Scientist: The target is the rRNA maturation RNase YbeY from Actinomycetota: MAIEITNTSGQLVPSNELTSLITFSMAALKLNPECDLNVGFIDDEYMTELHIKWMDEPGSTDVLSFPMDMPENESDIVTLGDIMISPAFAEVQAKAAGHSSEHEIFILAIHGLLHIIGYDHADPAEERVMFALQEEIVENWKKTQ

The starting design is a 63-residue minibinder: MRERIARNVRIMFAFLPPDVSEEDRERLEGLADAALEAAERGEDEPRRERWREFRDFWLEQMR

Co-folded model of the target and the binder:
């Protein structure tokens, strides 16, 4: 399976919907749908604290993504990388943002995917473009559901 | 490639729970080293397989 979801969190996660979203997103981003991507769900109170500490480090991101291969062409089948999501951290973020934990998980997954393929938000203009793209992808995907 | 994997490994070790046994930590180190060695030799399939083994075992420590 090109998209793998690994859940060690002990919480239920929207795996079918997430797989559908990522498949949709890969097509929108002109990636081969046979590329390998793993989304791991880790849910440990300890990990939430470490994630917060990590965000204070220079060069850190607000999602744990581990890029591997970069495709050169739309036909390339490569291992894109791994995205790690804490459902507990997503719940905290969703509460702050005023939307559901499920929606936050969708946003975090796409955010991680964009980072893996080279998007960055080092400055406010790039940040706005990246966040707008994330919302657009999720909203367009929802219209197909 | 080698530098990207080395960065990923460094981050993932920083996120290991403190109660991970020395034996399990040594296994993680061995898998990471094998992935890095394969990357250095340009051997893509061994690199991907060893990385997958490392990632999966790391995830087991996050339970």
């Amino acid at each position: 399976m090109a998209i793998e979801i690994t859940n060690t969190s002990g919480q239920l996660v929207p795996s079918n919907e997430l797989t559908s979203l990522i498949t949709f997103s890969m097509a929108a981003l002109k990636l081969n749908p046979e590329c390998d991507l793993n989304v791991g769900f880790i849910d440990d109170e300890y990990m939430t604290e470490l994630h917060i500490k990590w965000m204070d480090e220079p060069g850190s991101t607000d999602v744990l993504s581990f890029p591997m291969d970069m495709p050169e062409n739309e036909s390339d089948i490569v291992t894109l990388g791994d995205i790690m999501i804490s459902p507990a951290f997503a719940e905290v973020q969703a509460k702050a943002a005023g939307h559901s934990s499920e929606h936050e998980i969708f946003i975090l997954a796409i955010h991680g995917l964009l980072h893996i393929i080279g998007y960055d938000h080092a400055d406010p203009a790039e940040e706005r473009v990246m966040f707008a793209l994330q919302e657009e992808i999720v909203e367009n995907w929802k219209k197909t559901q | 490639m080698r530098e990207r994997i080395a960065r990923n490994v460094r981050i993932m070790f920083a996120f290991l729970p403190p109660d991970v046994s020395e034996e399990d930590r040594e296994r993680l180190e061995g898998l990471a080293d094998a992935a890095l060695e394969a990357a250095e030799r340009g051997e893509d399939e061994p690199r991907r397989e060893r990385w997958r083994e490392f990632r999966d075992f790391w995830l087991e420590q996050m339970r």

How does it sit?

Colleague: Mainly through two helices. The binder's helix 1 lies along target Phe66, Pro67 and Met68, reaching Leu50 and Trp54. Helix 3 covers target Ile42 and Met84, and its arginines pair with target Glu4, Asp69 and Asp82. All structures and binding changes here are computed, and none was checked by measurement.

Scientist: What does P18A+R48P+R55L do?

Colleague: It ranks about level with the start, which remains the running best. Binder Pro18 and Arg48 lose their respective contacts with target Tyr46 and Asp69. Binder Leu55 cannot make arginine's salt bridges to target Glu4 and Asp82, and meets target Ala125, Glu126 and Val129 instead. The binder docks differently, so the tie says little about the original site.

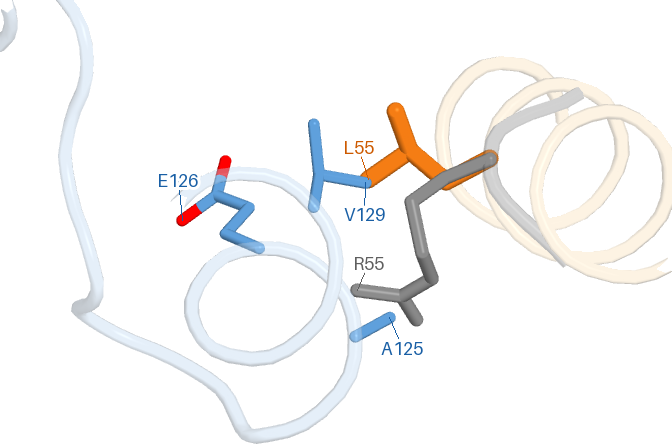
R55L near target Ala125, Glu126 and Val129, with the old binder laid onto the new pose, the old side chain gray, the new orange and target residues blue. Each close-up shows one of several predicted models, with close polar atoms joined by dashes; the text goes by what most predictions agree on, which may be fewer bonds.

Scientist: And P17Y, in the loop after helix 1?

Colleague: That candidate is a far poorer predicted binder. Binder Pro17 only grazes target Tyr46, yet with tyrosine no reliable pose emerges. Contacts don't explain this, though proline's rigidity may help shape the loop.

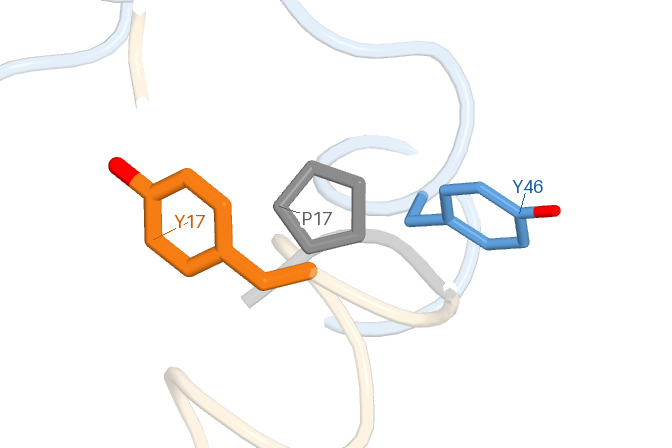
P17Y beside target Tyr46.

Scientist: How about F15W+W51K+M62F, across helices 1 and 3?

Colleague: It ranks lower, and its placement is uncertain. Originally, binder Phe15 nestles among target Met47, Leu50, His51, Trp54 and Leu64. Binder Trp51 rests on target Met68 and hydrogen-bonds to Asp82, while binder Met62 meets target Ile42 and Met47. Crowding by larger rings or the loss of Trp51 could be responsible.

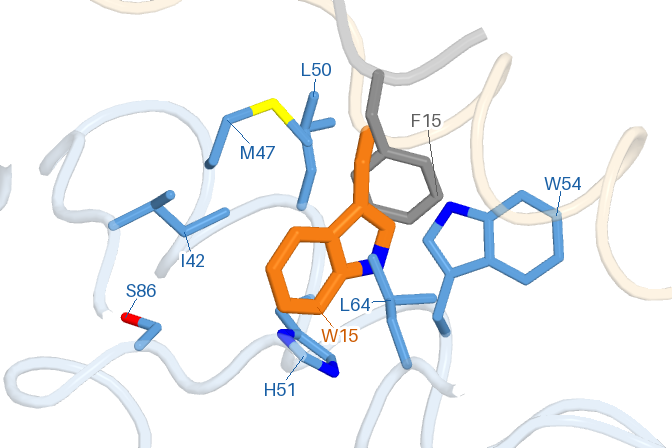
F15W among target Met47, Leu50, His51, Trp54 and Leu64.

Scientist: What happens with R4F+N8Y+R48L?

Colleague: It is computed to be strongly unfavorable, with no dependable pose. In helix 1, binder Arg4 and Asn8 originally hydrogen-bond to the backbones of target Met68 and Pro67, respectively. Bulky rings probably cannot reproduce those bonds, but the binder also gives up Arg48's salt bridge, so the cause isn't isolated.

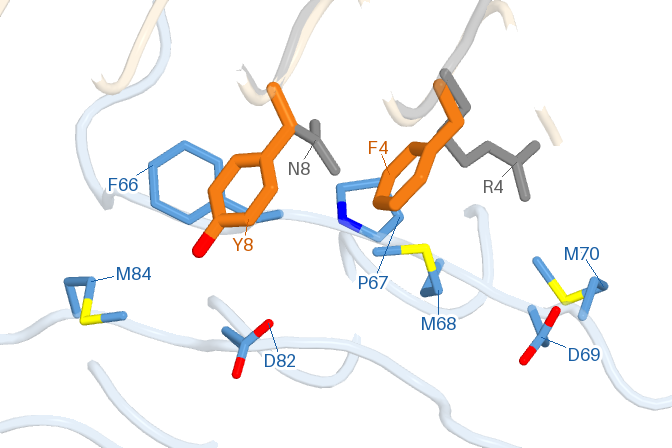
R4F and N8Y, laid onto the earlier pose, near target Phe66, Pro67 and Met68.

Scientist: And F13L+F15Q, both in helix 1?

Colleague: The pair ranks far lower and cannot be placed with confidence. Binder Phe13 has no lasting target contact, so the likelier cause is polar glutamine replacing Phe15 in a largely hydrophobic patch. An effect of Leu13 on the binder's fold remains possible.

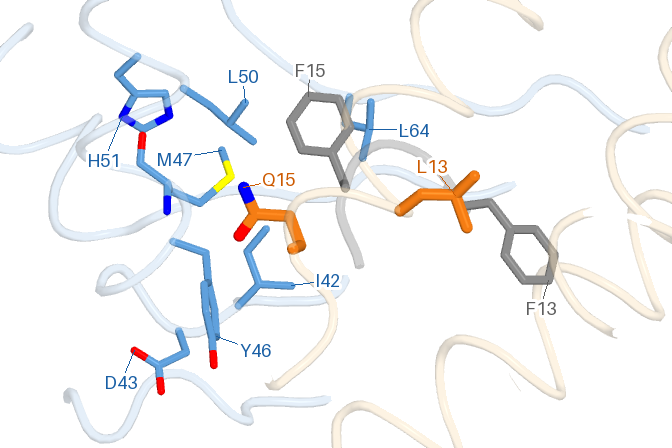
F15Q and F13L, with target Tyr46, Met47, Leu50 and Leu64.

Scientist: What about R7Q+R47W?

Colleague: Predicted binding is much poorer, and the pose is unresolved. Binder Arg7 in helix 1 merely brushes target Ser65, whereas binder Arg47 in helix 3 forms a salt bridge with target Asp69. Losing that charge pairing plausibly hurts, although both mutations remove positive charge.

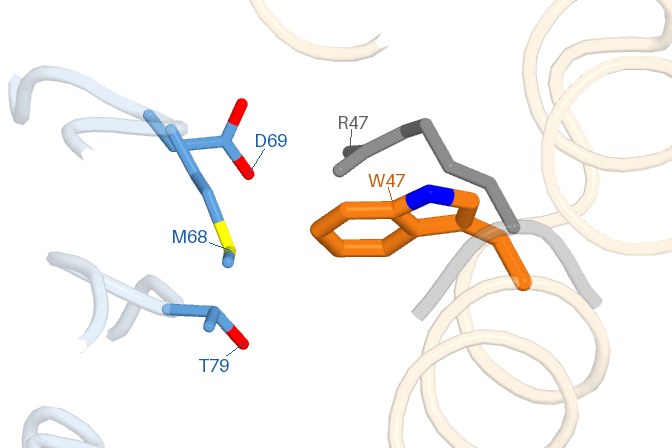
R47W near target Met68, Asp69 and Thr79.

Scientist: How does L59N fare, late in helix 3?

Colleague: It ranks lower. Binder Leu59 lies against target Thr6 and Met84, while asparagine scarcely reaches Met84. Binder Arg52 also loses its salt bridge to target Glu4, and binder Met62 leaves target Ile42. A short polar side chain seems ill suited to covering these strands.

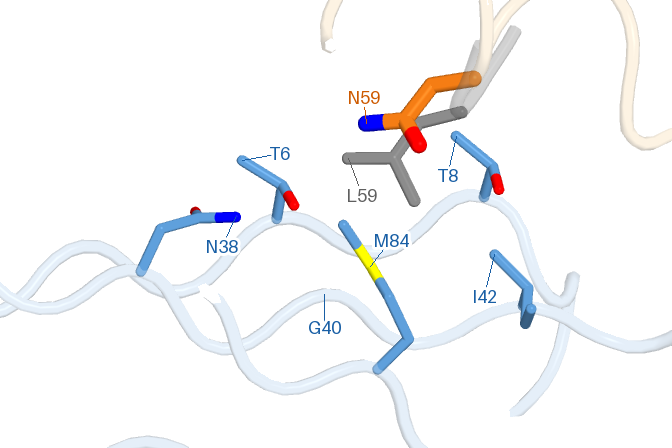
L59N with target Thr6, Ile42 and Met84.

Scientist: And R47K+W51Q, in the same helix?

Colleague: That is computed to be unfavorable, leaving no trustworthy pose. Lysine keeps the charge that faced target Asp69, but glutamine lacks the broad ring that covered target Met68. Both candidates replacing binder Trp51 rank lower, suggesting it matters, though neither changes it alone.

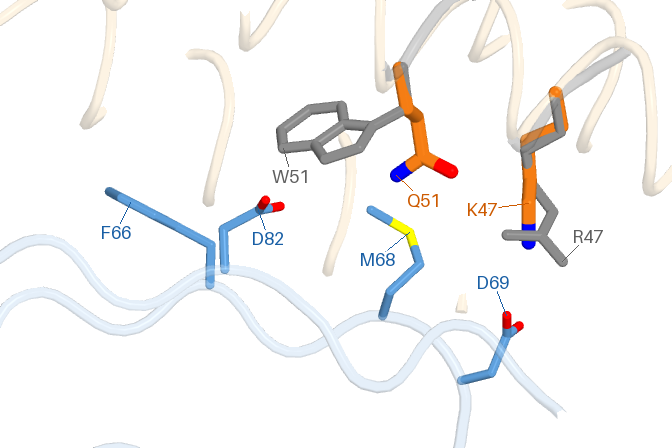
W51Q and R47K, laid onto the earlier pose, near target Met68, Asp69 and Asp82.

Scientist: What does L59M do?

Colleague: It gives a better predicted binder and becomes the running best. Binder Met59 retains leucine's contacts with target Thr6 and Met84, adds Thr8, Gly40 and Ile42, and hydrogen-bonds through its backbone to Thr8. Binder Arg48 loses its salt bridge to target Asp69. Compared with leucine and asparagine, a longer, flexible nonpolar chain appears to fit this surface better.

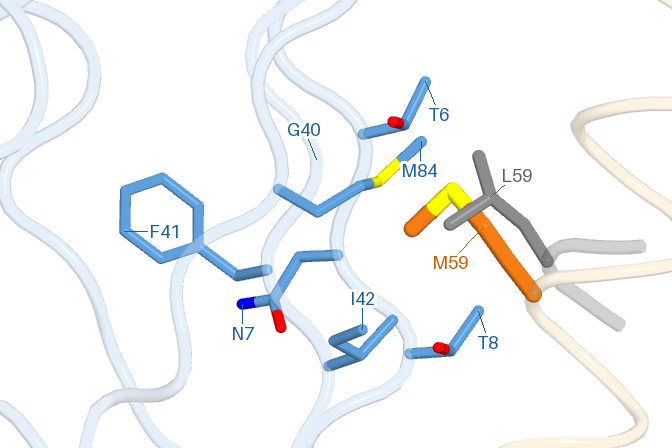
L59M with target Thr6, Thr8, Gly40, Ile42 and Met84.

Scientist: Keeping Met59, what about M1G+F15Y?

Colleague: It ranks higher, and both mutations carry forward. At the binder's tip, Met1 lay against target Met68 and Asp69, whereas glycine just skims Met68. Binder Tyr15 keeps a ring against target Leu50, Trp54 and Leu64, loses Met47 and gains a hydrogen bond to Trp54. Binder Arg4 loses its bond to target Met68. The added hydroxyl may help, but so may the smaller terminus.

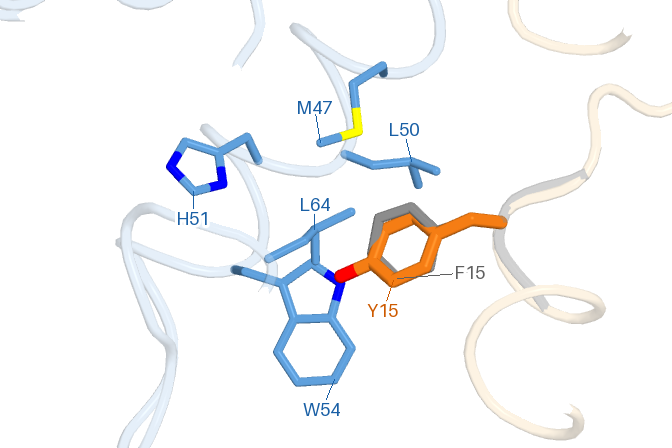
F15Y among target Leu50, Trp54 and Leu64.

Scientist: On that design, how does R4N+A6E+R52K do?

Colleague: The combination is computed to be favorable and is the new running best. Binder Arg4 was left resting on target Pro67, while Asn4 also contacts target Met68 and hydrogen-bonds to its backbone. Binder Gly1 gains a backbone-to-backbone bond there too, although binder Tyr15 loses its bond to target Trp54. Binder Lys52 preserves the salt bridge to target Glu4, and position 6 makes no lasting contact either way. Closer pairing with the target loop is a plausible explanation.

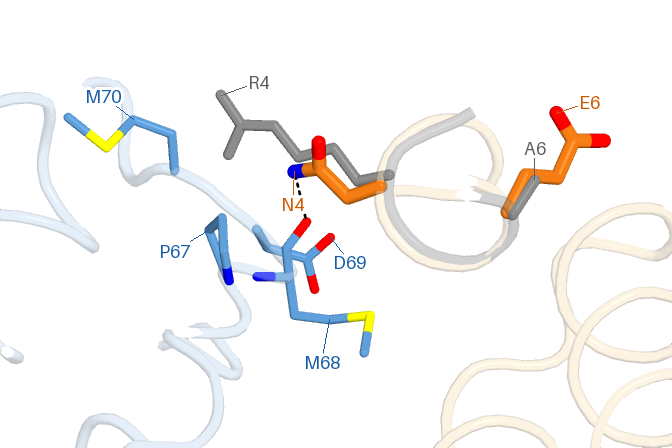
R4N and A6E, with target Pro67, Met68 and Asp69.

Scientist: And R48N, early in helix 3?

Colleague: The ranking is essentially unchanged, so arginine stays. Binder Arg48 by now forms a salt bridge with target Asp36, and asparagine trades that for a hydrogen bond to target Thr79. One polar contact may compensate for the other.

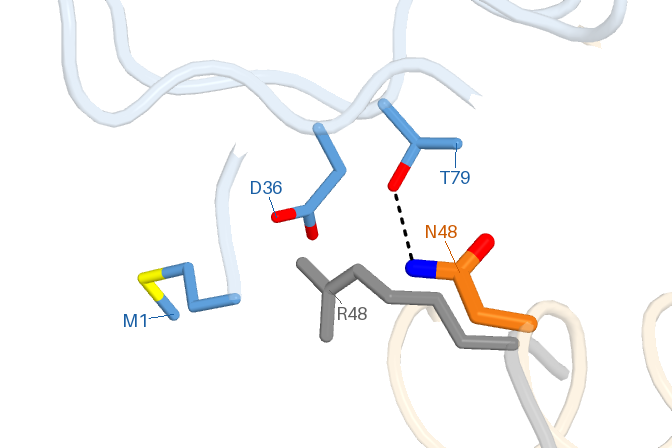
R48N near target Asp36 and Thr79.

Scientist: What comes of I11F+K52R+R55M?

Colleague: A far poorer predicted binder. In helix 1, binder Phe11 keeps target Trp54 and Phe66 and adds Leu64, which binder Tyr15 loses. Binder Arg52 pairs with target Asp82 rather than Glu4. Binder Met55 still touches target Asp82 but lacks arginine's salt bridges and its packing against target Asn38 and Met84. Leaving this acidic patch short of positive charge is a likely cost, though the mutations aren't separated.

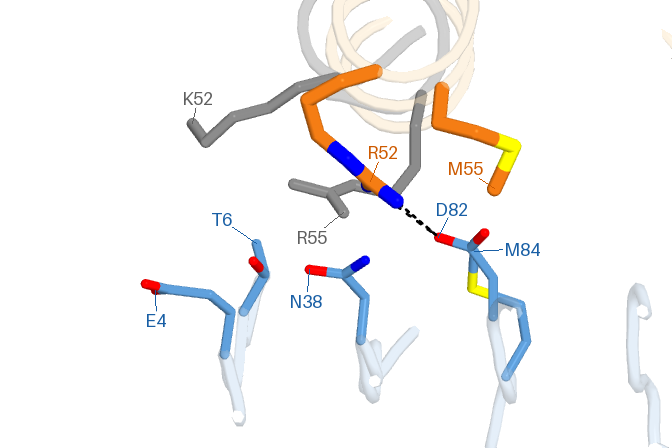
R55M and K52R near target Glu4, Asn38, Asp82 and Met84.

Scientist: How about Y15G+R47Q+R48I?

Colleague: It ranks much lower, and the pose shifts. Binder Tyr15 had covered target Leu50, Ile52 and Leu64, whereas glycine hardly reaches the surface and may weaken the helix. Binder Gln47 only brushes target Met68 and Asp69, and binder Ile48 leans on target Thr79, with neither keeping a salt bridge. Lost packing and lost charge could both contribute.

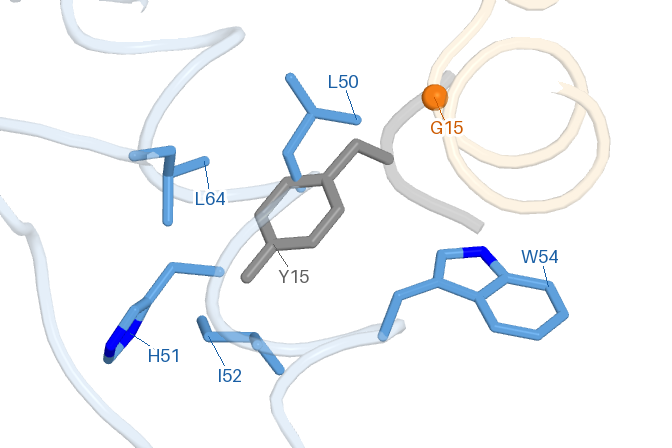
Y15G with target Leu50, Ile52 and Leu64.

Scientist: And R63E, at the binder's C-terminus?

Colleague: It is computed to be unfavorable. Binder Arg63 lightly touches target Thr8 and Asp43, while glutamate settles against Thr8. That contact doesn't explain the drop, but a negative charge near target Asp43 might.

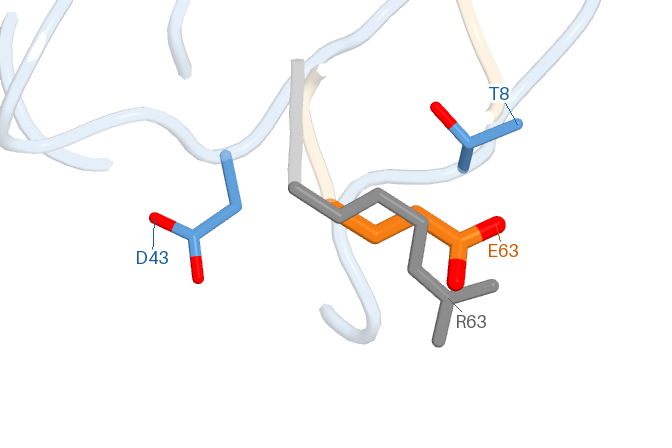
R63E beside target Thr8 and Asp43.

Scientist: What does N4T do in helix 1?

Colleague: That candidate ranks lower. Binder Thr4 keeps target Pro67 but loses both the packing and the hydrogen bond with target Met68. Binder Gly1 also loses its backbone bonds to target Met68 and Asp69. Asparagine's amide seems to have a reach that branched threonine lacks, helping to hold the whole tip in place.

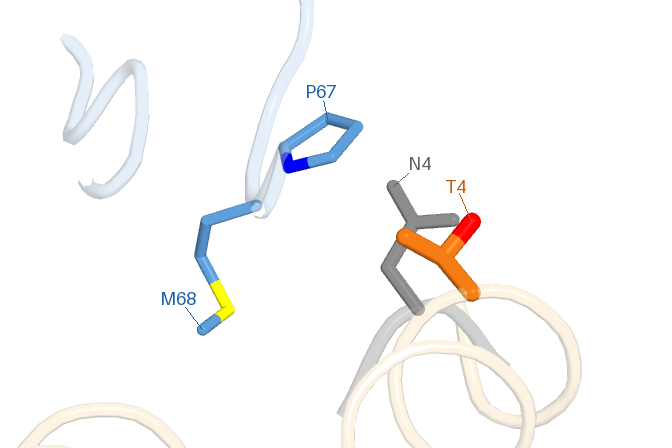
N4T beside target Pro67 and Met68.

Scientist: Which design is best overall?

Colleague: The one carrying M1G+R4N+A6E+F15Y+R52K+L59M, which ranks far above the start and has a confidently predicted interface: GRENIERNVRIMFAYLPPDVSEEDRERLEGLADAALEAAERGEDEPRRERWKEFRDFWMEQMR

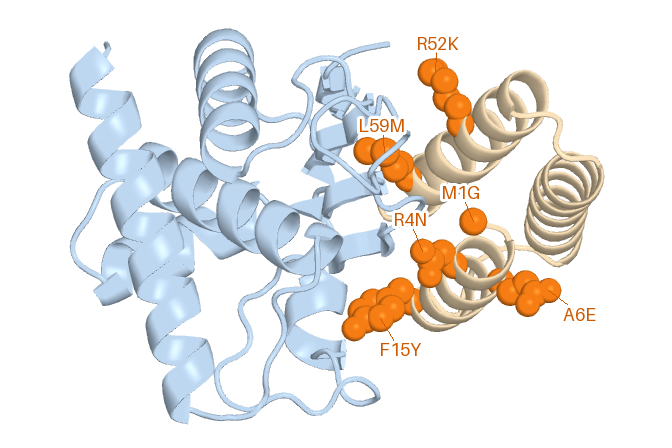
The final complex, with the target pale blue, the binder pale orange and side chains that differ from the start as orange spheres.

Scientist: So what does this target want from a binder?

Colleague: On helix 1, the predictions favor hydrogen bonds to the backbone of target Pro67 and Met68, supplied by binder Asn8 and Asn4, and phenylalanine or tyrosine at position 15 against target Leu50 and Leu64. On helix 3, they favor methionine at 59 across the target's strands, tryptophan at 51 against target Met68, and positive side chains at 47, 52 and 55 facing target Asp69, Glu4 and Asp82. Single mutations support binder Asn4 and Met59, while the other preferences are inferred from combinations and contacts. Binder position 48 accepts arginine or asparagine.

The predictions argue against tyrosine in place of binder Pro17, threonine at 4, asparagine at 59 and glutamate at 63. Less directly, they also argue against removing the rings at 15 and 51 or neutralizing the arginines at 47 and 55 in this pose.